# Designing a nanobody against a cytochrome b5 domain-containing protein

The target is a cytochrome b5 domain-containing protein from a Myxococcales bacterium, possibly a single domain of the full protein.

Target sequence: MGLLDKIVQNTKFVAKAVRAATRERVQPAPREPLPKGEARDYTADELRGYDGSDKTRPVLLAIEGRVFDVTHGRSFYGKGGPYEMFAGRECAVALAKMSFDEADVHGDTSVLDDFERGKLNDWLETFEGKYVELGKLVS

The binder is a nanobody (VHH) of 113 residues, which starts as: DVQLVESGGGLVQPGGSLRLSCAASESISEDELMAWYRQGPGEQRELVAVIESESLILYADSVKGRFTISRDNAKNMVYLLMSNLRPEDTAVYYCNRGGSEPWGQGTQVTVSS

Backbone model:
């Protein structure tokens, strides 16, 4: 049992290392560092500038006025991704209502019932674990 | 290199139900977003439902309350349970990993009396 497990683990390690080394041998076009959001408060107008349309900028969004840097999730939140409508916006109500419709992309949580509030809390717990919180959405 | 194969489509009367299945060729990470899209005649492909976990699910307004997305990572499956089907739900349905190429062949759903 232990010998087979060691062989499997060594094979996975070698395959990962080969894949990494292959990527390193490829000379990419000039690259910029992955953008990072600044730890500060943002206005709604500023936040809209981080909607994923400019790949040299971070991708940000807000949930109940808490601003998160979702740049590491650009495949989801960037243009073409399934969550693209949330980038650069306050989206608490859409998440709470399990909706990606434009009319629900806003922050007026007074419209939520207890079930929807529970869903919003599930999303917030996930964001708190996956993404850096930068500050508050002000104004 | 995960391959996704859709199945479970068919002809159904209005008000009927179908369960679509999406078989993955290998394990799907629990962090991986899975989605169902559909494309009606002469229309662009549109997002129908998204699942990241059992508690992180989104739906298009047009299907909310009628469709249920789920996943069974132990079986490498994603499902779409469609209830109270209407003619407007007629489309080819696609399972996909967050809108990324490549797309499968899809499974046809036709709602007609």
């Amino acid at each position: 049992m232990g010998l087979l497990d060691k062989i499997v683990q060594n094979t996975k390690f070698v395959a990962k290392a080969v894949r990494a080394a292959t990527r390193e041998r490829v000379q990419p076009a000039p690259r910029e560092p992955l953008p990072k959001g600044e730890a500060r408060d943002y206005t709604a107008d500023e936040l809209r500038g981080y909607d994923g349309s400019d790949k040299t900028r971070p991708v940000l969004l807000a949930i109940e006025g808490r601003v998160f840097d979702v740049t590491h999730g650009r495949s989801f939140y960037g243009k073409g991704g399934p969550y693209e409508m949330f980038a650069g916006r306050e989206c608490a109500v859409a998440l709470a209502k399990m909706s990606f419709d434009e009319a629900d992309v806003h922050g007026d949580t007074s419209v939520l019932d207890d079930f929807e509030r529970g869903k919003l809390n599930d999303w917030l717990e996930t964001f708190e674990g996956k993404y850096v919180e930068l500050g508050k959405l002000v104004s | 290199d995960v391959q996704l194969v859709e199945s479970g489509g068919g002809l159904v009367q209005p008000g009927g139900s179908l369960r679509l299945s999406c078989a993955a060729s290998e394990s799907i990470s629990e962090d991986e977003l899975m989605a169902w899209y559909r494309q009606g005649p002469g229309e662009q492909r549109e997002l129908v439902a998204v699942i990241e976990s059992e508690s992180l699910i989104l739906y298009a307004d047009s299907v909310k309350g009628r469709f249920t997305i789920s996943r069974d990572n132990a079986k490498n499956m994603v499902y779409l349970l469609m209830s109270n089907l209407r003619p407007e739900d007629t489309a080819v349905y696609y399972c996909n990993r967050g809108g990324s190429e490549p797309w499968g062949q899809g499974t046809q759903v036709t709602v007609s009396s």

The target's site spans helices and loops. It offers aromatic side chains (F76, Y83, F86, F100, W123), the nonpolar P82 and M98, and polar or charged residues such as S75, K97, D122 and K130. Numbering runs sequentially along each chain and follows no antibody scheme.

Every structure and outcome here is a computational prediction, untested by experiment. Each trial edits the reference, meaning the best design so far, and is compared with it. Edits always name binder residues.

## Trial 1

Problem: Binder L58, in CDR2, lies against target Y83, F86, L95, M98, F100 and W123. What does L58→P do?

Solution: L58→P is predicted to weaken binding. Proline keeps target M98, F100 and W123 but gives up Y83, F86 and L95, and the binder shifts. Its short ring probably cannot reach as far into this hydrophobic patch as leucine does. The starting design remains the reference.

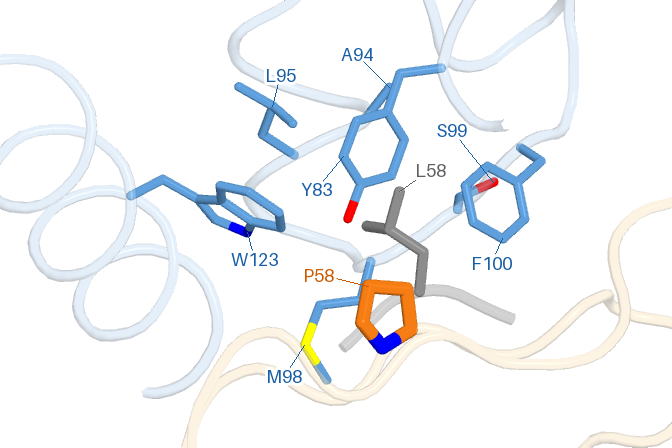
L58→P, with the old side chain gray, the new one orange, and target residues including Y83, M98, F100 and W123 blue. Throughout, dashed lines are the polar contacts of just the one model drawn; the text follows the consensus of the predictions, so the two can differ.

## Trial 2

Problem: How does L58→Q, which puts an amide at the same position, compare with the reference?

Solution: L58→Q scores far below it. The binder can no longer be placed reliably on the target. A likely reason is that burying a polar amide among nonpolar side chains costs hydrogen bonds to water and offers little in return.

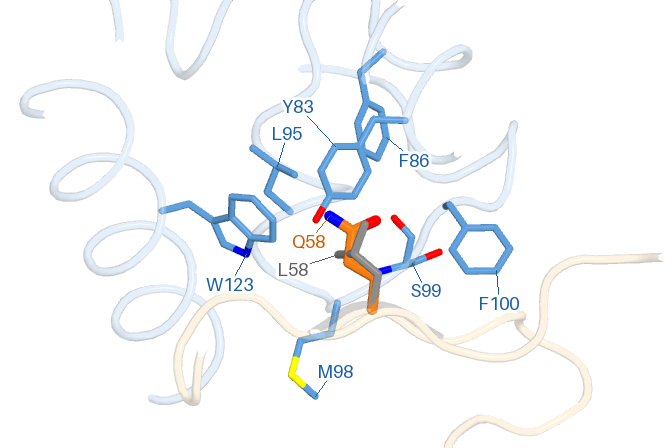
L58→Q laid onto the earlier pose, with target Y83, F86, M98, F100 and W123.

## Trial 3

Problem: Binder L33, in CDR1, touches target F76, P82 and Y83. What follows from L33→Y?

Solution: L33→Y is computed to be strongly unfavorable. No dependable binding arrangement emerges, so there are no new contacts to inspect. Aromatic rings can pair well, but tyrosine may need more room than these target residues leave.

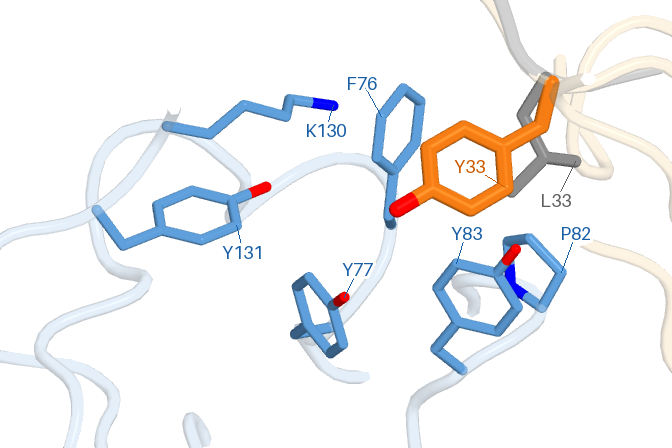
L33→Y superimposed on the earlier pose, near target F76, P82 and Y83.

## Trial 4

Problem: The backbone of binder Y59, in CDR2, hydrogen-bonds to that of target M98. Does Y59→N matter?

Solution: With Y59→N, the modelled interface deteriorates sharply. Asparagine holds no stable contact, the binder moves, and its L58 leaves target F86. Since asparagine has the same backbone groups, the contacts do not explain why the bond goes. Tyrosine may help hold this stretch in position.

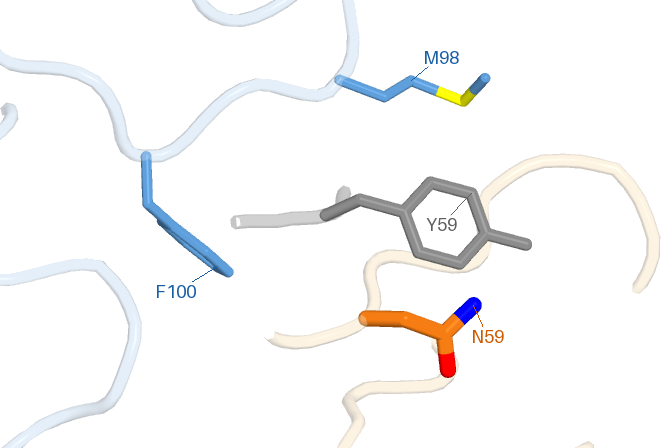
Y59→N beside target M98 and F100.

## Trial 5

Problem: Binder E54, in CDR2, only grazes target K119. What happens when its charge is reversed and L58 becomes its isomer, in E54→R/L58→I?

Solution: E54→R/L58→I is predicted to impair binding severely. The binder's placement becomes uncertain. Arginine might repel target K119, or isoleucine, which branches closer to the backbone, might fit the hydrophobic patch poorly. This trial cannot separate the two.

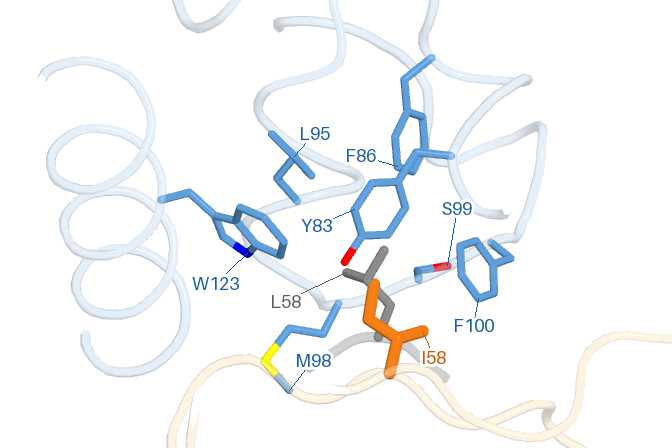
L58→I among target Y83, F86, M98, F100 and W123.

## Trial 6

Problem: What is the effect of L33→P, which places a compact ring in CDR1?

Solution: L33→P is predicted to strengthen binding and joins the reference. Proline keeps target F76 and Y83 while letting go of P82. Nearby, binder E32 now meets target F76, and binder D31 gains packing and a backbone hydrogen bond with target K130. Binder S55 and L56 lose their contacts with target D122 and T126, respectively. Proline restricts the backbone, which may set CDR1 in a shape that suits this surface.

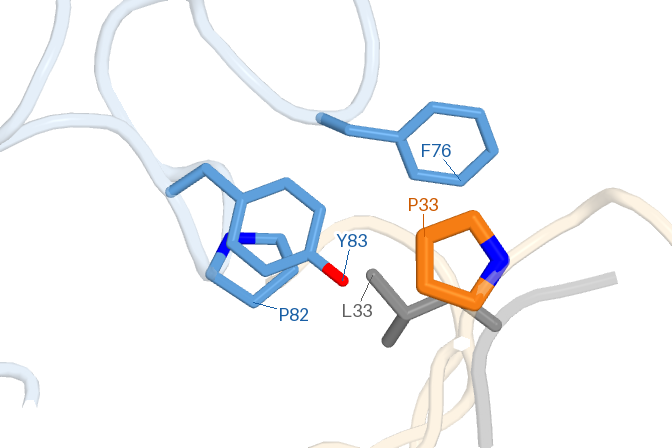
L33→P with target F76, P82 and Y83.

## Trial 7

Problem: Binder G99, in CDR3, sits just within reach of target G80 and P82. How does G99→D fare?

Solution: G99→D scores below the reference. The new residue rests on target G80 and makes a backbone-to-backbone hydrogen bond with target S75. However, the binder shifts: its A60 leaves target F100, and its K64 loses a hydrogen bond to the backbone of target K97. Accommodating the charged side chain may cost more than the local gain is worth.

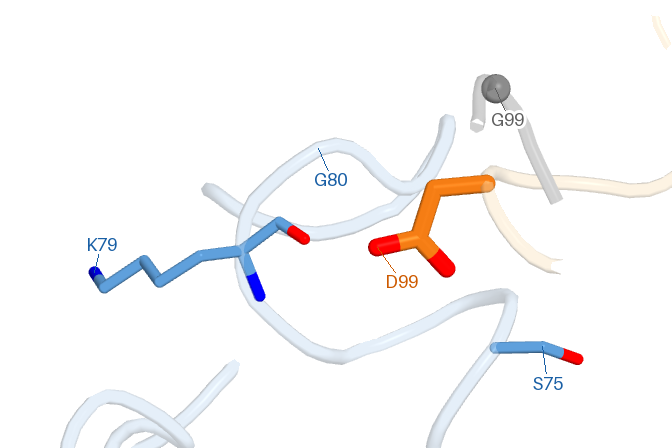
G99→D near target S75, K79 and G80, with the old binder laid onto the new pose.

## Trial 8

Problem: E32→Y/L58→V adds an aromatic ring to CDR1 and shortens a CDR2 side chain. What is the result?

Solution: E32→Y/L58→V is computed to be highly unfavorable. Tyrosine touches target F76 as glutamate does, while valine loses target F86 and W123. The binder moves, and its P33 parts from target Y83. Valine's shorter reach is a plausible cause, though neither edit is tested alone.

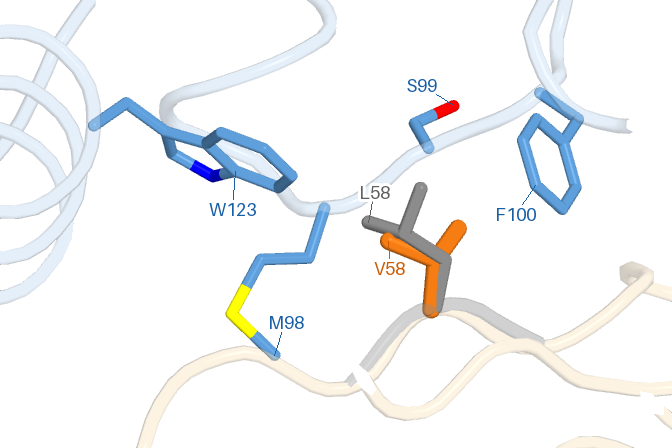
L58→V with target M98, S99, F100 and W123, the old binder overlaid on the new pose.

## Trial 9

Problem: Binder D31, in CDR1, lies against target K130. What does D31→W change?

Solution: D31→W is predicted to impair binding. Tryptophan preserves the packing and backbone hydrogen bond with target K130 but finds no new partner. Farther away, binder L58 loses target F86 and S99, and binder A60 loses target F100. Removing a negative charge near lysine may contribute, but the local contacts leave the cause open.

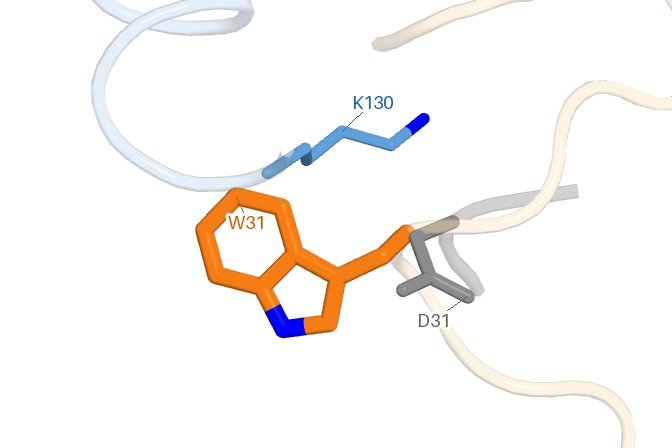
D31→W next to target K130.

## Trial 10

Problem: How does the design respond to L58→A, which leaves a methyl group as the side chain?

Solution: L58→A scores far below the reference. No trustworthy model of the complex results. Alanine is nonpolar, but it is probably too small to fill the space among target F86, M98, F100 and W123.

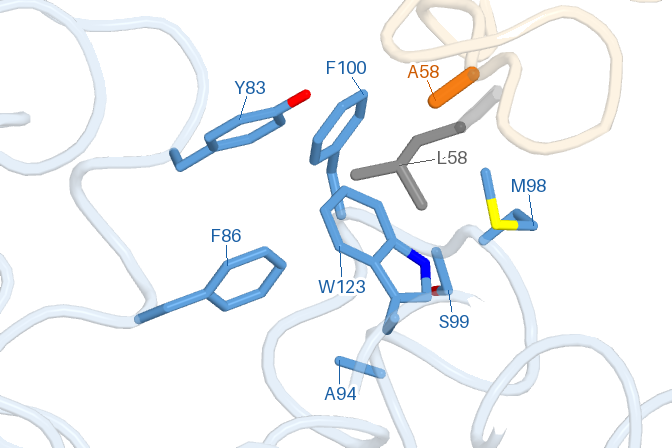
L58→A among target F86, M98, F100 and W123.

## Trial 11

Problem: What comes of editing CDR1 and CDR2 together with P33→Y/Y59→I?

Solution: P33→Y/Y59→I is predicted to weaken binding greatly. The binder finds no well-defined position. Tyrosine at binder position 33 also fares badly in trial 3, as does replacing Y59 in trial 4, so either edit or both could be responsible.

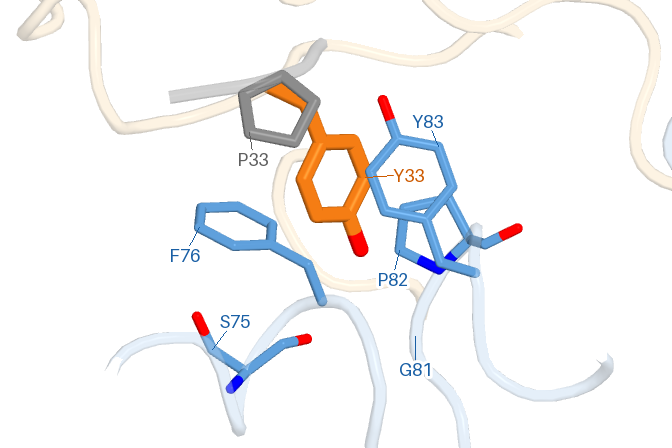
P33→Y placed on the earlier pose, beside target F76, P82 and Y83.

## Trial 12

Problem: Alanine, like proline, is small and nonpolar. How does P33→A compare?

Solution: The modelled interface deteriorates markedly with P33→A. Alanine keeps target F76 but loses Y83. Packing also disappears between binder D31 and target K130, binder E32 and target F76, and binder L58 and target F86. Small size alone seems insufficient: leucine and proline both offer more nonpolar surface, and proline adds rigidity.

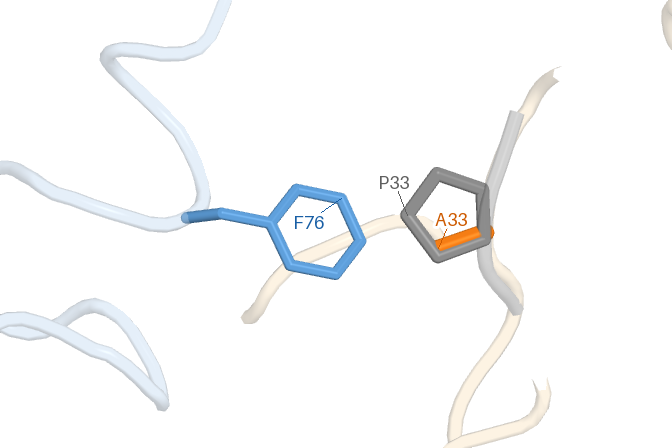
P33→A beside target F76, with the old binder superimposed on the new pose.

## Trial 13

Problem: Binder V50, in CDR2, rests on target P82 and Y83. What does E32→Q/V50→S do?

Solution: E32→Q/V50→S is computed to be very unfavorable. Glutamine only brushes target F76, and serine makes marginal contact with target Y83 and F100. Binder E52 also loses its hydrogen bond to target Y83 and its contact with W123. A small hydroxyl side chain may be a poor substitute for valine's hydrocarbon surface, but each edit's share is unknown.

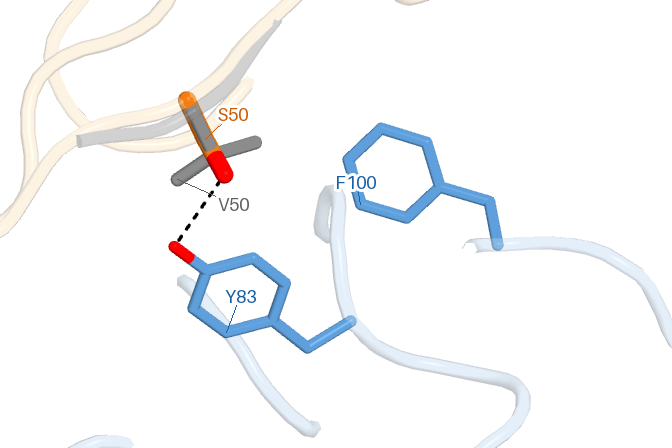
V50→S with target Y83 and F100, the old binder laid onto the new pose.

## Trial 14

Problem: What happens when G99→S gives CDR3 a small, neutral, polar side chain?

Solution: G99→S scores above the reference and is carried forward. Serine settles against target G80 and hydrogen-bonds to the backbone of target S75 through both its own backbone and its hydroxyl. Only the packing of binder D31 on target K130 is lost. Unlike aspartate's carboxylate, the hydroxyl can donate a hydrogen bond, which, with its smaller size, may explain why serine fits without displacing the binder.

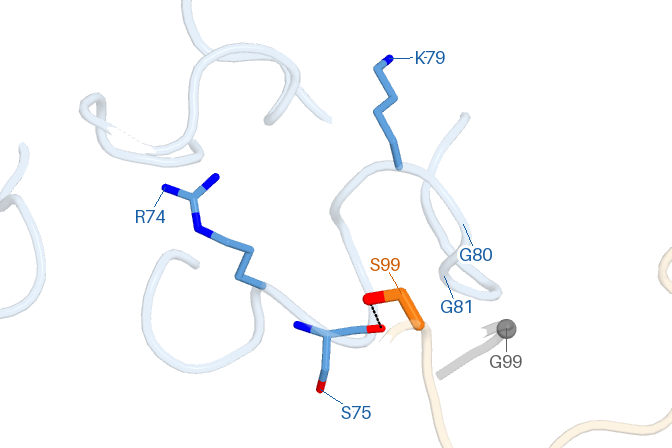
G99→S near target S75, K79 and G80, with the old binder overlaid on the new pose.

## Trial 15

Problem: Binder E52, in CDR2, forms a salt bridge with target K130, while binder G98, in CDR3, skims target S75 and P82. How does E52→Q/G98→N fare?

Solution: With E52→Q/G98→N the modelled interface improves, and both edits enter the reference. Glutamine retains the hydrogen bond to target Y83 but gives up the salt bridge and the contact with target W123. Asparagine adds a hydrogen bond to the backbone of target S75, while binder S99 loses its backbone-to-backbone bond there.

Binder P33 gains target P82 as binder L47 loses it, and binder S55 and L56 regain target D122 and T126. The salt bridge thus appears dispensable in this combination, though neither edit can be credited alone.

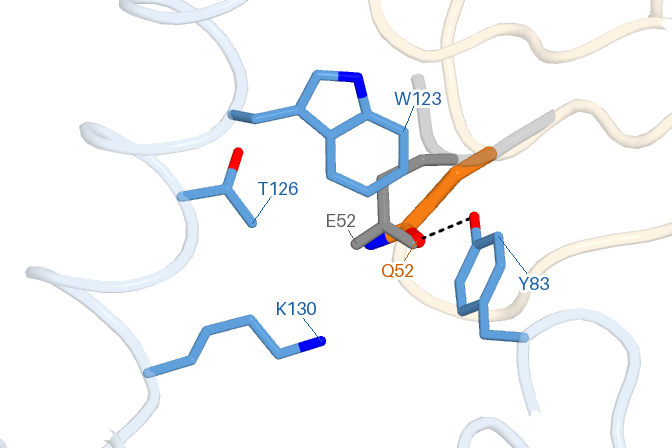
E52→Q with target Y83, W123, T126 and K130.

## Trial 16

Problem: Binder P33 now contacts target F76, P82 and Y83. What is the effect of P33→F?

Solution: P33→F is predicted to weaken binding substantially. Phenylalanine keeps target F76 and Y83 but loses P82, and the binder is repositioned. Despite some new packing by binder L47 and V50, binder E32 leaves target F76 and binder Q52 loses its hydrogen bond to target Y83. Together with the tyrosine result, this suggests that an aromatic ring is too bulky here, with or without a hydroxyl.

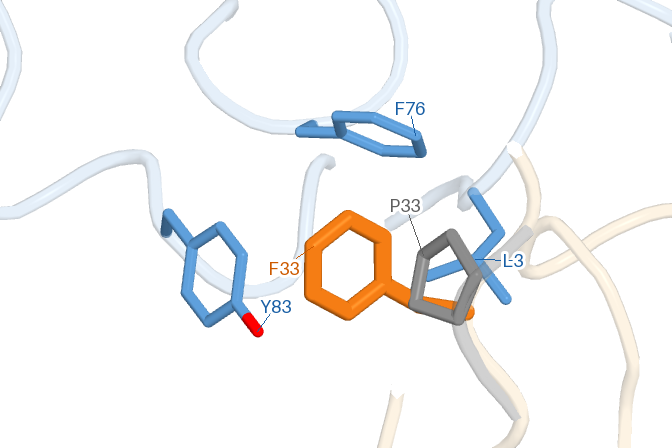
P33→F near target L3, F76 and Y83, with the old binder placed on the new pose.

## Trial 17

Problem: With the current reference as background, what does L58→S do?

Solution: L58→S is computed to be strongly unfavorable. The complex has no reliable geometry. Serine is both short and polar, so it probably cannot replace leucine's packing against target Y83, F86, M98, F100 and W123.

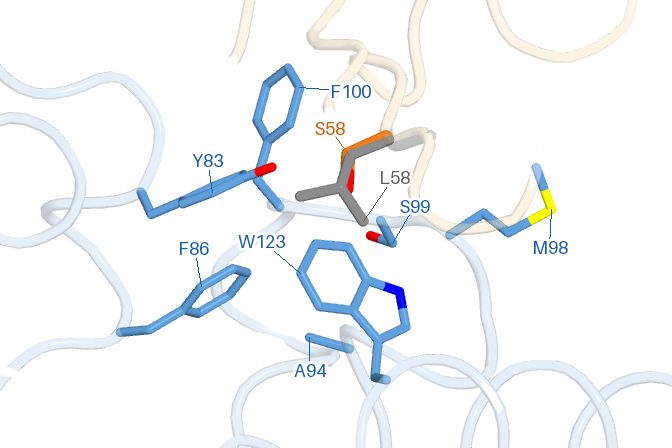
L58→S laid onto the earlier pose, among target Y83, F86, M98, F100 and W123.

## Trial 18

Problem: V50→M keeps this CDR2 position nonpolar and lengthens its side chain. How does it compare?

Solution: V50→M scores far below the reference, which stays unchanged. Where the binder sits becomes unclear, so no new contacts explain the result. Valine lies directly against target P82 and Y83, and methionine may be too long for that space.

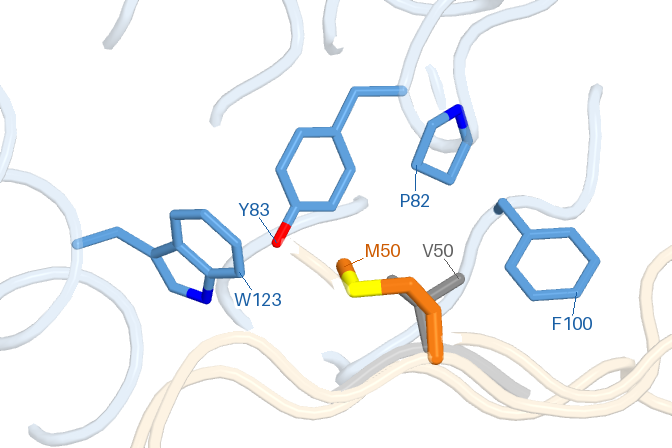
V50→M superimposed on the earlier pose, with target P82, Y83, F100 and W123.

## The final design and what this target wants

The best design comes from trial 15. It carries L33→P/E52→Q/G98→N/G99→S and scores far above the start, with a confidently predicted interface.

Final sequence: DVQLVESGGGLVQPGGSLRLSCAASESISEDEPMAWYRQGPGEQRELVAVIQSESLILYADSVKGRFTISRDNAKNMVYLLMSNLRPEDTAVYYCNRNSSEPWGQGTQVTVSS

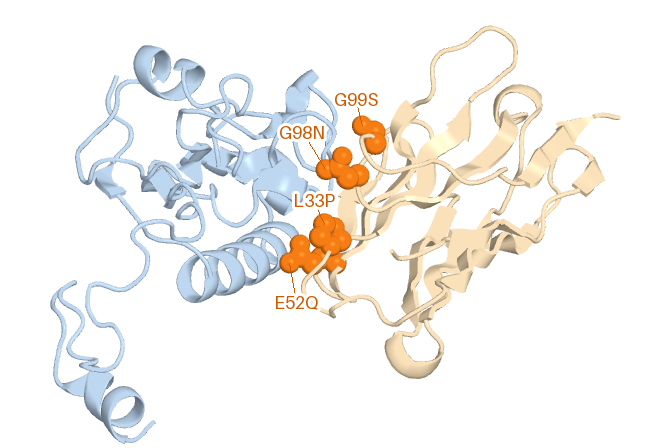
The whole final complex, with the target pale blue, the binder pale orange, and side chains that differ from the start as orange spheres.

The predictions favor a closely fitted hydrophobic center. Binder L58 covers target Y83, F86, M98, F100 and W123, and every design that replaces it scores lower. Beside it, binder Y59 pairs with the backbone of target M98 and is best retained. Compact nonpolar residues suit the neighboring surface: valine at binder position 50 against target P82 and Y83, and proline at position 33 against those residues and F76.

Around this center, the predictions favor neutral hydrogen-bonding side chains. Binder S99, favorable as a single edit, bonds to the backbone of target G80 in the final model. Binder Q52 and N98, supported only as a pair, bond to target Y83 and the backbone of S75, respectively.

On the binder, the predictions argue against shorter or polar residues at position 58, aromatic rings or alanine at 33, methionine at 50, asparagine at 59, tryptophan at 31 and aspartate at 99. They favor adding hydrogen bonds at the edge of the site while the hydrophobic center stays in place.